Interviewer: What chemical problem does this site on the bacterial DUF2493 domain-containing protein pose?

Designer: It presents a strand with exposed backbone groups, flanked by small hydrophobic patches and charged side chains. A binder must replace the water around the polar groups while fitting the greasy ones. Every structure and binding verdict here comes from prediction, not measurement.

Interviewer: The target sequence is: MTETRRGGDGGGIRVAAVGHRDSADDGLAAAVRRVLATILGPDVDAQDVPHAVRGIIISSLAEGADRLLAREGLALPGVELHAVLPLPPADYCLDFATEASRVEFDTLLARAASVEVLAAPGSRNAAYANAGRKLVDRCDIVVAIWDGKPARGAGGTADVVAYARERGRPLCWIHSEDPARVVRERLDAETR

The starting minibinder, 84 residues long, is: SLLEYNLRFLASQESAEPGSTVIETPASFERARAVLEAALAEFERRHGGRRRREAERVRELIRRARETRDMRHAREAARILLAA

The two are predicted to dock like this:
Amino acid sequence: MTETRRGGDGGGIRVAAVGHRDSADDGLAAAVRRVLATILGPDVDAQDVPHAVRGIIISSLAEGADRLLAREGLALPGVELHAVLPLPPADYCLDFATEASRVEFDTLLARAASVEVLAAPGSRNAAYANAGRKLVDRCDIVVAIWDGKPARGAGGTADVVAYARERGRPLCWIHSEDPARVVRERLDAETR
Amino acid sequence: SLLEYNLRFLASQESAEPGSTVIETPASFERARAVLEAALAEFERRHGGRRRREAERVRELIRRARETRDMRHAREAARILLAA
Repeated sequence: MTETRRGGDGGGIRVAAVGHRDSADDGLAAAVRRVLATILGPDVDAQDVPHAVRGIIISSLAEGADRLLAREGLALPGVELHAVLPLPPADYCLDFATEASRVEFDTLLARAASVEVLAAPGSRNAAYANAGRKLVDRCDIVVAIWDGKPARGAGGTADVVAYARERGRPLCWIHSEDPARVVRERLDAETR
Repeated sequence: SLLEYNLRFLASQESAEPGSTVIETPASFERARAVLEAALAEFERRHGGRRRREAERVRELIRRARETRDMRHAREAARILLAA
């Protein structure tokens, strides 16, 4: 059972979107679209309810998969983006590789219906780790783009997935190098 | 109602964490404006002008939120409409 007892549950399903920085390709984008449509796709009855929020992508908008998931989620009717940032935007942008990446971030951030900057812990790595945990704590389901391998360092996608498993969150992950491979864990209340 | 749900969400849209801050964006403002305008229309329909001062205050707050990009005005407008 997902944790769905939040007071604003009429606000739809909350998807924590995480993943590797790898460049998306057509196969990965198509797989993301299919997975998100399954989770957040239109409810025929809800199409008659204007202003309804059917789903929320919760993301830190890091380079790569985070932004692919956010873009594909925003393409679905009634889906909002809620950004949860580890650092103030100007500071966070210092870690992005290129001006194009910073422009992409700014463009997505402008489309977010909610932007929250978390209180920073003492280091940047701690701030990133904290943001990852907050995404998981606030979601109904985690969708990850991930190579399936354990963490090689702090604050990465593998750490977020491990935390999701520890917290018993439903998890759907798409293999970053084989988009046809989609793994579903703890769905349909089989673990809660 | 769904409009009331959206209005409560707007009125309570504050940081989920102590020490966090909320940043306004074009999208968050436009969503707030649309919800407030729909709620104001329903407020005026329901009260038939009997609470005209409150409706005018809400209009002023929506205008100020647009001019200043300060969501505190939008949240106050939402609270007035919910209190009715």

How do they meet?

Designer: The binder's strand pairs with the target's, T21 and I23 making backbone hydrogen bonds to target V117 and V115. Its first helix lies against target loops, and its second reaches target A110, R111, A113 and E80.

Interviewer: Binder loop residue E17 rests on target K134 and forms a salt bridge with R138. Judge E17V: does binding drop?

Designer: Yes, predicted binding drops, and no reliable pose emerges. An acid probably suits that basic patch better than valine does.

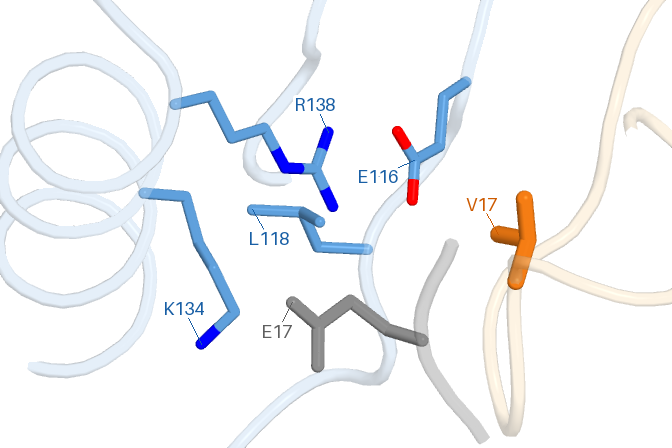
E17V, with the old side chain gray, the new one orange, and target E116, L118, K134 and R138 blue. Only one of the repeated predictions is pictured each time, with dashes for its possible hydrogen bonds; some don't hold up in repeat predictions, and the text doesn't count them.

Interviewer: N6, in the binder's first helix, grazes target H51. Would N6Q count as affinity-maturing?

Designer: No, predicted affinity stays about flat. The longer amide only brushes target H51 and V53, and the starting design remains the incumbent.

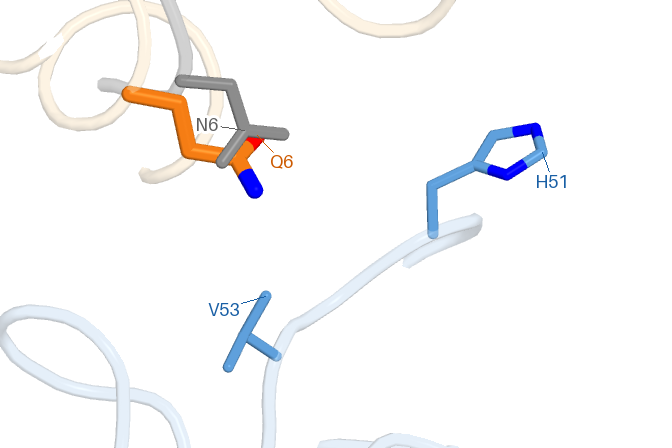
N6Q beside target H51 and V53.

Interviewer: Besides its backbone bond, binder I23 nestles against target P89, V115 and V117. Is I23A a gain or a loss?

Designer: A predicted loss, with no dependable placement. Alanine can make the same backbone bond, so the missing hydrophobic bulk is the likely cause.

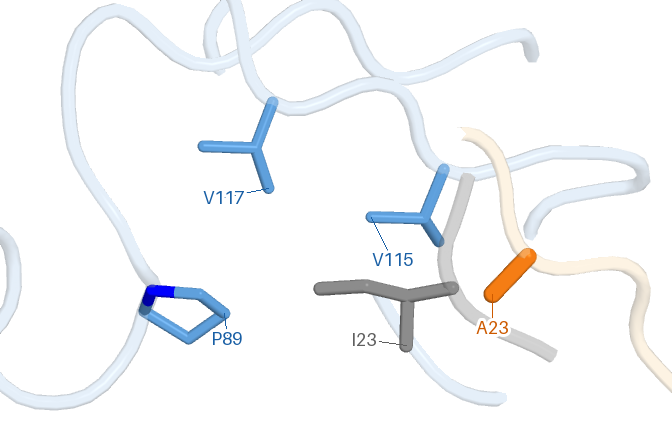
I23A beside target P89, V115 and V117.

Interviewer: L2W/I23V/A27L alters that isoleucine, along with binder L2, which touches target V49 and A52, and binder A27, which bonds to target A110's backbone and meets R111. What is the expected effect?

Designer: It is expected to diminish binding. The pose is uncertain, and crowding by the larger residues cannot be separated from lost packing at position 23.

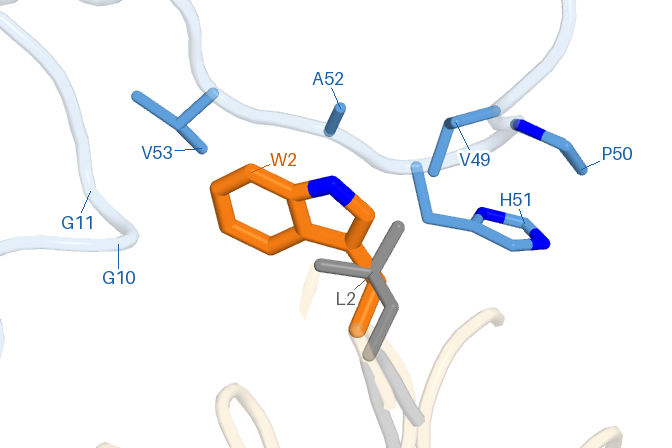
L2W, overlaid on the earlier pose, near target G10, G11, V49 and A52.

Interviewer: Binder loop residue S20 touches target E116 and hydrogen-bonds to it. Does binding fall with S20I?

Designer: No, it climbs in the prediction, making this the incumbent. Isoleucine lies against target E116 and L118, although binder Y5 loses contact with target G11. The added nonpolar contact seems to outweigh the hydrogen bond.

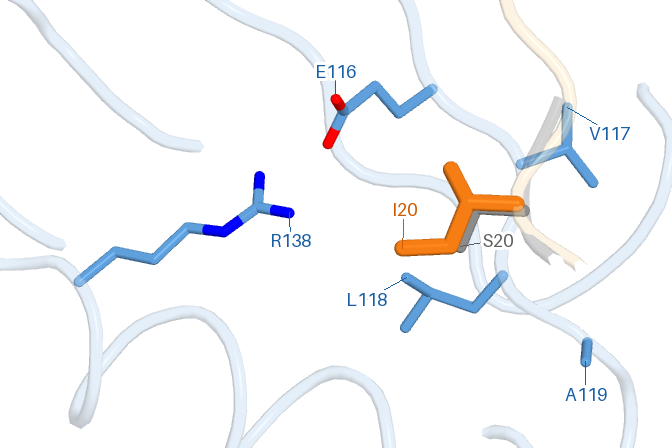
S20I beside target E116, V117 and L118.

Interviewer: I20S/T21R removes that isoleucine and changes the binder residue paired with target V117. Does it mature affinity?

Designer: No, it erodes predicted affinity and leaves the pose unresolved. Giving up the isoleucine's packing probably contributes, while arginine's share is unclear.

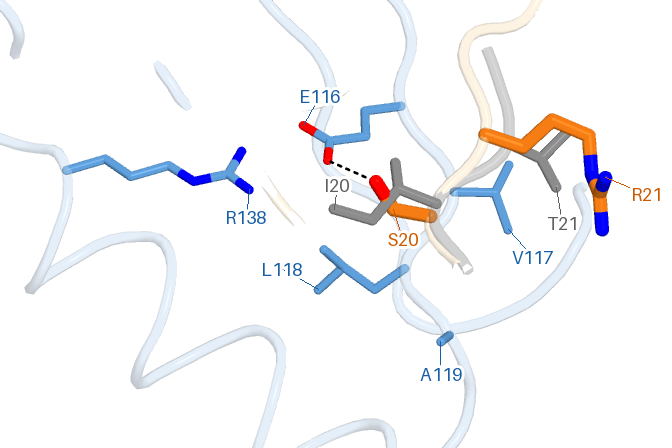
I20S/T21R beside target E116, V117 and L118.

Interviewer: Binder A11, in the first helix, has no steady target contact, and strand residue V22 skims target V115. Gain or loss for A11V/V22I?

Designer: A computed gain, and both carry forward. V11 still lacks a steady partner, while I22 leans on target E116. Binder Y5 regains target G11 and binder F9 meets target H82, though E17 loses its bridge to target R138. Better packing is plausible, but neither substitution earns the credit alone.

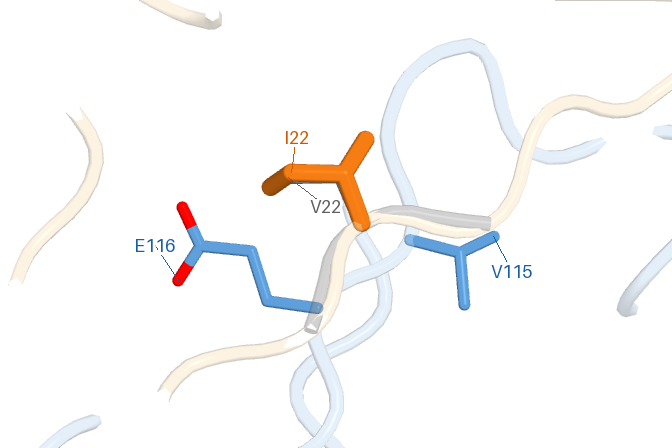
V22I beside target V115 and E116.

Interviewer: R31, in the binder's second helix, forms a salt bridge with target E80, while binder E4 and M71 make no lasting target contact. Briefly, what should E4R/R31S/M71F do?

Designer: It is expected to weaken binding greatly. With no trustworthy pose, the contacts cannot say which substitution is responsible.

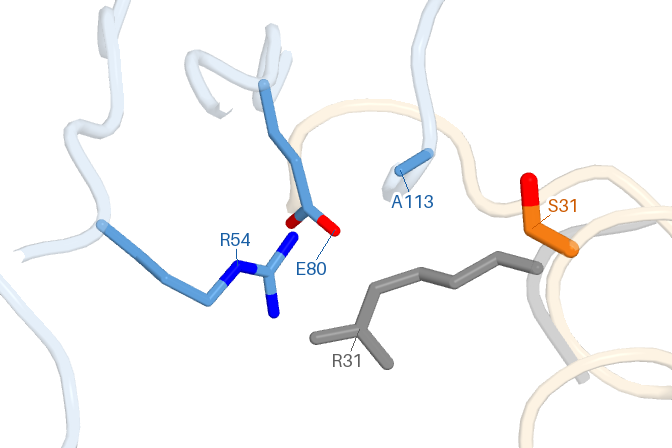
R31S, overlaid on the earlier pose, near target R54, E80 and A113.

Interviewer: Binder loop residue R51 has no stable contact with the target. Judge R51F: does binding drop?

Designer: No, it holds about steady in the model. Phenylalanine finds no partner either, which may explain the indifference. The incumbent stays.

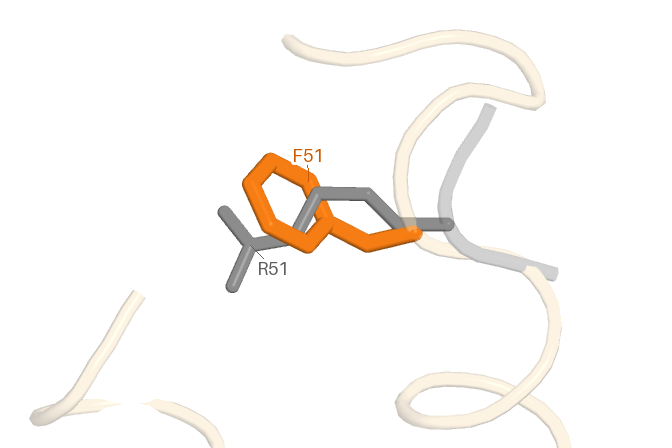
R51F, with the old binder overlaid on the new pose and no target residue near enough to draw.

Interviewer: Binder I22, S28 and R31 contact target E116, A113 and E80, respectively. Would I22R/S28D/R31E be affinity-maturing?

Designer: No, predicted affinity erodes sharply, with no convincing pose. Repulsion between the new acids and target E80 is plausible, as is lost packing at position 22, but neither is isolated.

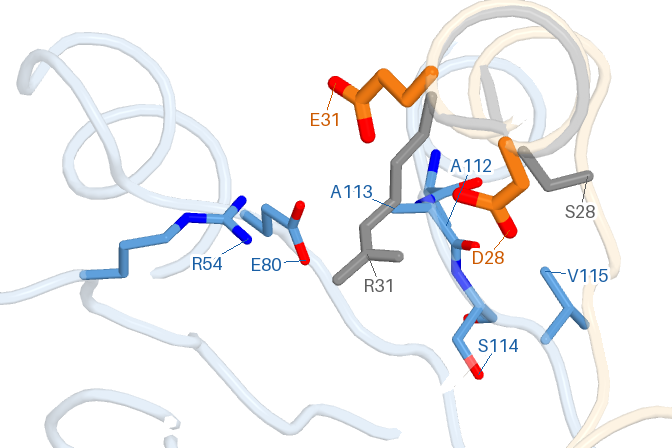
R31E and S28D, overlaid on the earlier pose, near target R54, E80 and A113.

Interviewer: E4R/R31S changes the binder's noncontacting E4 and its bridge to target E80, leaving M71 alone. Gain or loss?

Designer: A large predicted loss, again without a settled pose. M71F is therefore unnecessary for the drop, but E4R, R31S and their combination are not separated here.

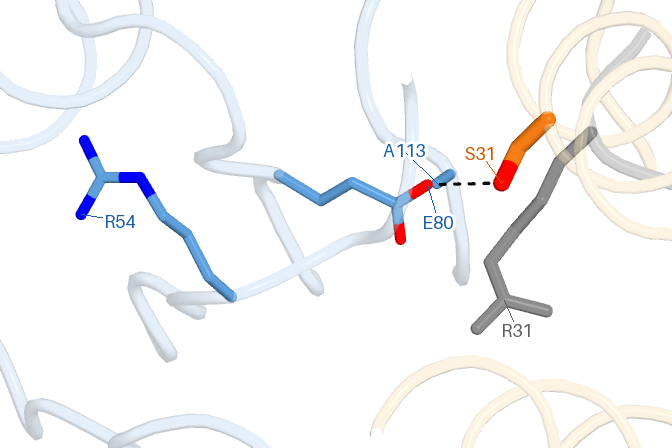
R31S beside target R54, E80 and A113.

Interviewer: Binder Y5 lies over target G10 and G11, and binder I23 against target P89, V115 and V117. What is expected of Y5W/I23F?

Designer: Much weaker predicted binding, and no clear placement. Either larger aromatic might fit poorly, and at position 23 extra bulk could pry the paired strands apart.

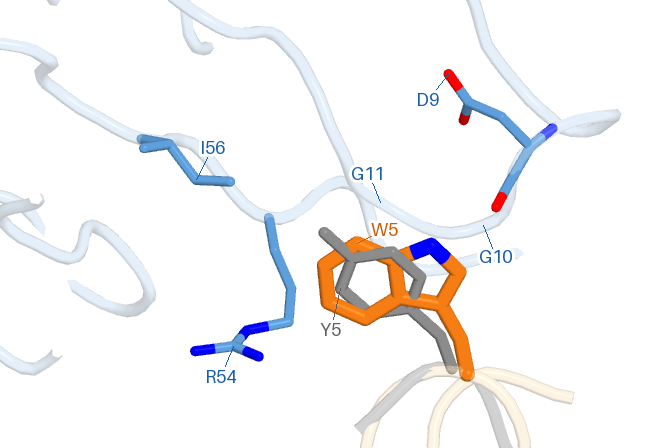
Y5W, overlaid on the earlier pose, near target D9, G10 and G11.

Interviewer: In the incumbent, N6 has no steady contact and E17 forms a salt bridge with target K134. Does binding decline with N6Q/E17K?

Designer: Yes, modelled binding declines. Q6 grazes target V53, and K17 has no regular partner. Binder Y5 and T21 gain packing against target D9 and V117, while I20 loses target L118. Since N6Q alone looks neutral, reversing the charge beside target K134 is the likelier cause.

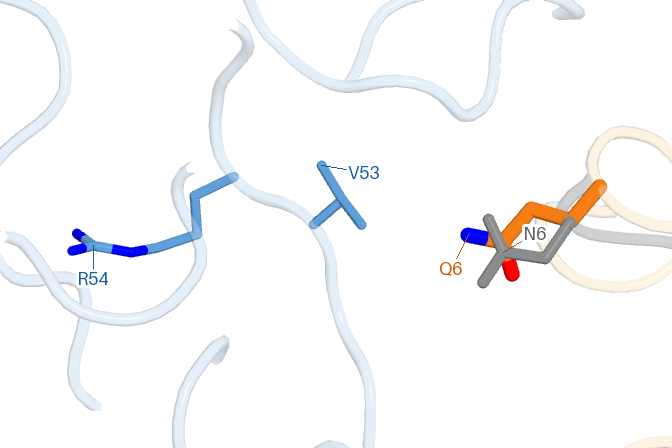
N6Q beside target V53 and R54.

Interviewer: Binder I20 touches target E116 and L118, binder R31 bridges to target E80, and binder R51 has no steady partner. Would I20V/R31S/R51F mature affinity?

Designer: Yes, it matures predicted affinity by a large margin and becomes the incumbent. V20 retains only target E116, S31 hydrogen-bonds to target E80, and F51 stays unengaged. Binder L2 gains packing with target R6, G11 and A52. Binder G19 loses a backbone bond to target A119, and binder P26 loosens from target A110.

The local contacts do not readily explain so large a gain, and no single substitution can claim it. Serine evidently can serve at position 31, which suggests the earlier R31S losses involve E4R or the surrounding sequence.

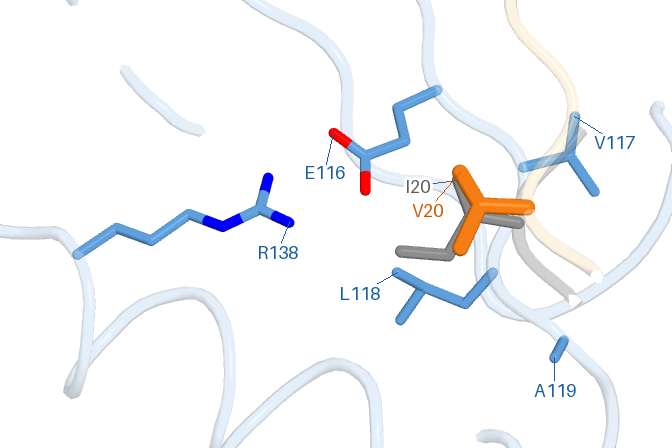
I20V beside target E116, V117 and L118.

Interviewer: Binder I23 still sits against target P89, V115 and V117. Is I23E a gain or a loss?

Designer: A large computed loss, with no credible pose. Burying a carboxylate against those nonpolar residues probably strips away its water without offering a compensating partner.

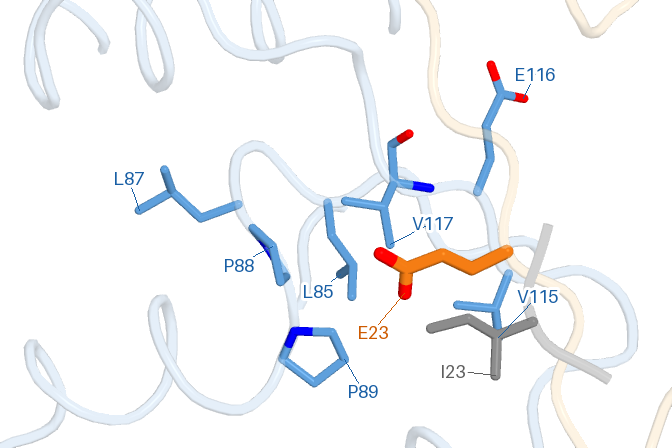
I23E, overlaid on the earlier pose, near target P89, V115 and V117.

Interviewer: Binder Y5 covers target D9, G10 and G11. Binder T25 touches target A110 and hydrogen-bonds to A112's backbone, while binder P26 just reaches A110. In short, what is the expected effect of Y5M/T25M/P26E?

Designer: It is expected to diminish binding severely, and the binder adopts a different pose. M5 meets target I13, I39 and I141, and M25 meets target R184 and L187. E26 bonds to target R184's backbone and lies against V183 and the like-charged E185. Losing the tyrosine ring, threonine hydroxyl or proline rigidity could each undermine the original arrangement.

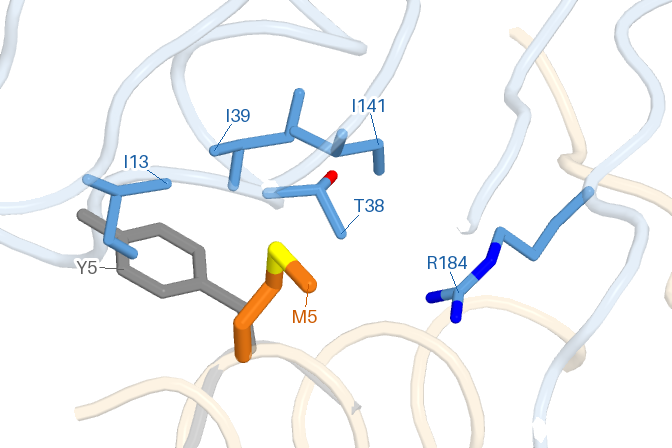
Y5M, with the old binder overlaid on the new pose, near target I13, I39 and I141.

Interviewer: Binder L2 is tucked among target R6, G11, A52 and R54, and binder P26 lightly touches target A110. Judge L2Q/P26V: does binding drop?

Designer: Yes, predicted binding drops steeply, and the pose becomes uncertain. Polar glutamine may replace leucine's packing poorly, or the second helix may need proline at its start.

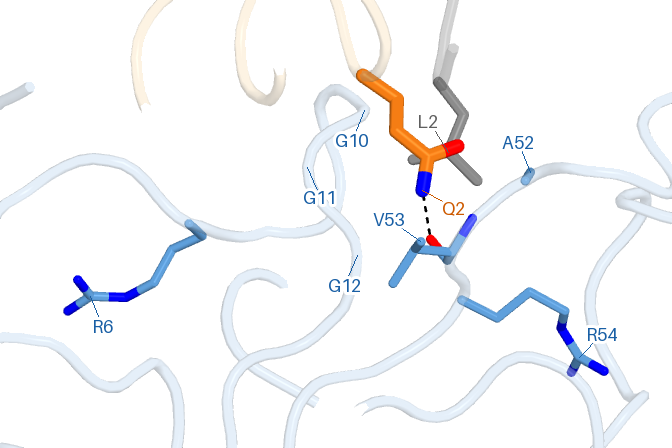
L2Q beside target R6, G11, A52 and R54.

Interviewer: Which design comes out best overall?

Designer: The one carrying A11V/S20V/V22I/R31S/R51F, which is predicted to bind far better than the start and has a confidently modelled interface. Its sequence is: SLLEYNLRFLVSQESAEPGVTIIETPASFESARAVLEAALAEFERRHGGRFRREAERVRELIRRARETRDMRHAREAARILLAA

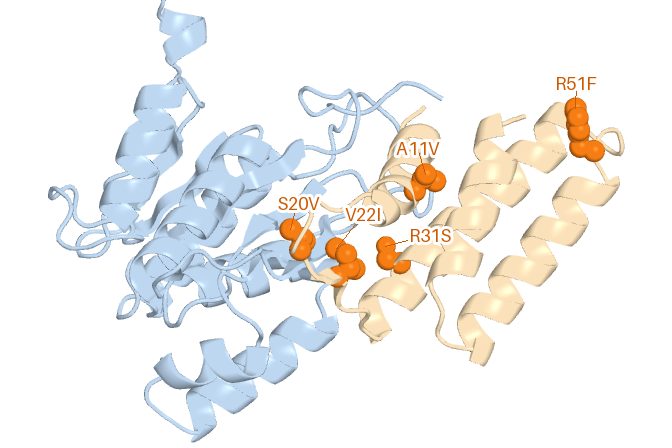
The final complex, with the target pale blue, the binder pale orange, and side chains that differ from the start as orange spheres.

Interviewer: What does this target want from a binder?

Designer: The predictions favor a binder strand paired with target V115 and V117, with isoleucine at position 23 covering them and P89. They also favor branched hydrophobic residues at binder positions 20 and 22 against target E116, and an acid at 17 near target K134.

On the flanks, the best design keeps L2 and Y5 against the target's glycine-rich loop, T25 bonded to target A112's backbone, and a hydrogen-bond donor, S31, facing target E80. That evidence is less direct, because these positions only change alongside others.

The predictions most clearly disfavor alanine or glutamate at binder position 23 and losing the acid at 17. More tentatively, they argue against added bulk at 2, 5, 23 or 27, acids near target E80, and arginine at binder position 4.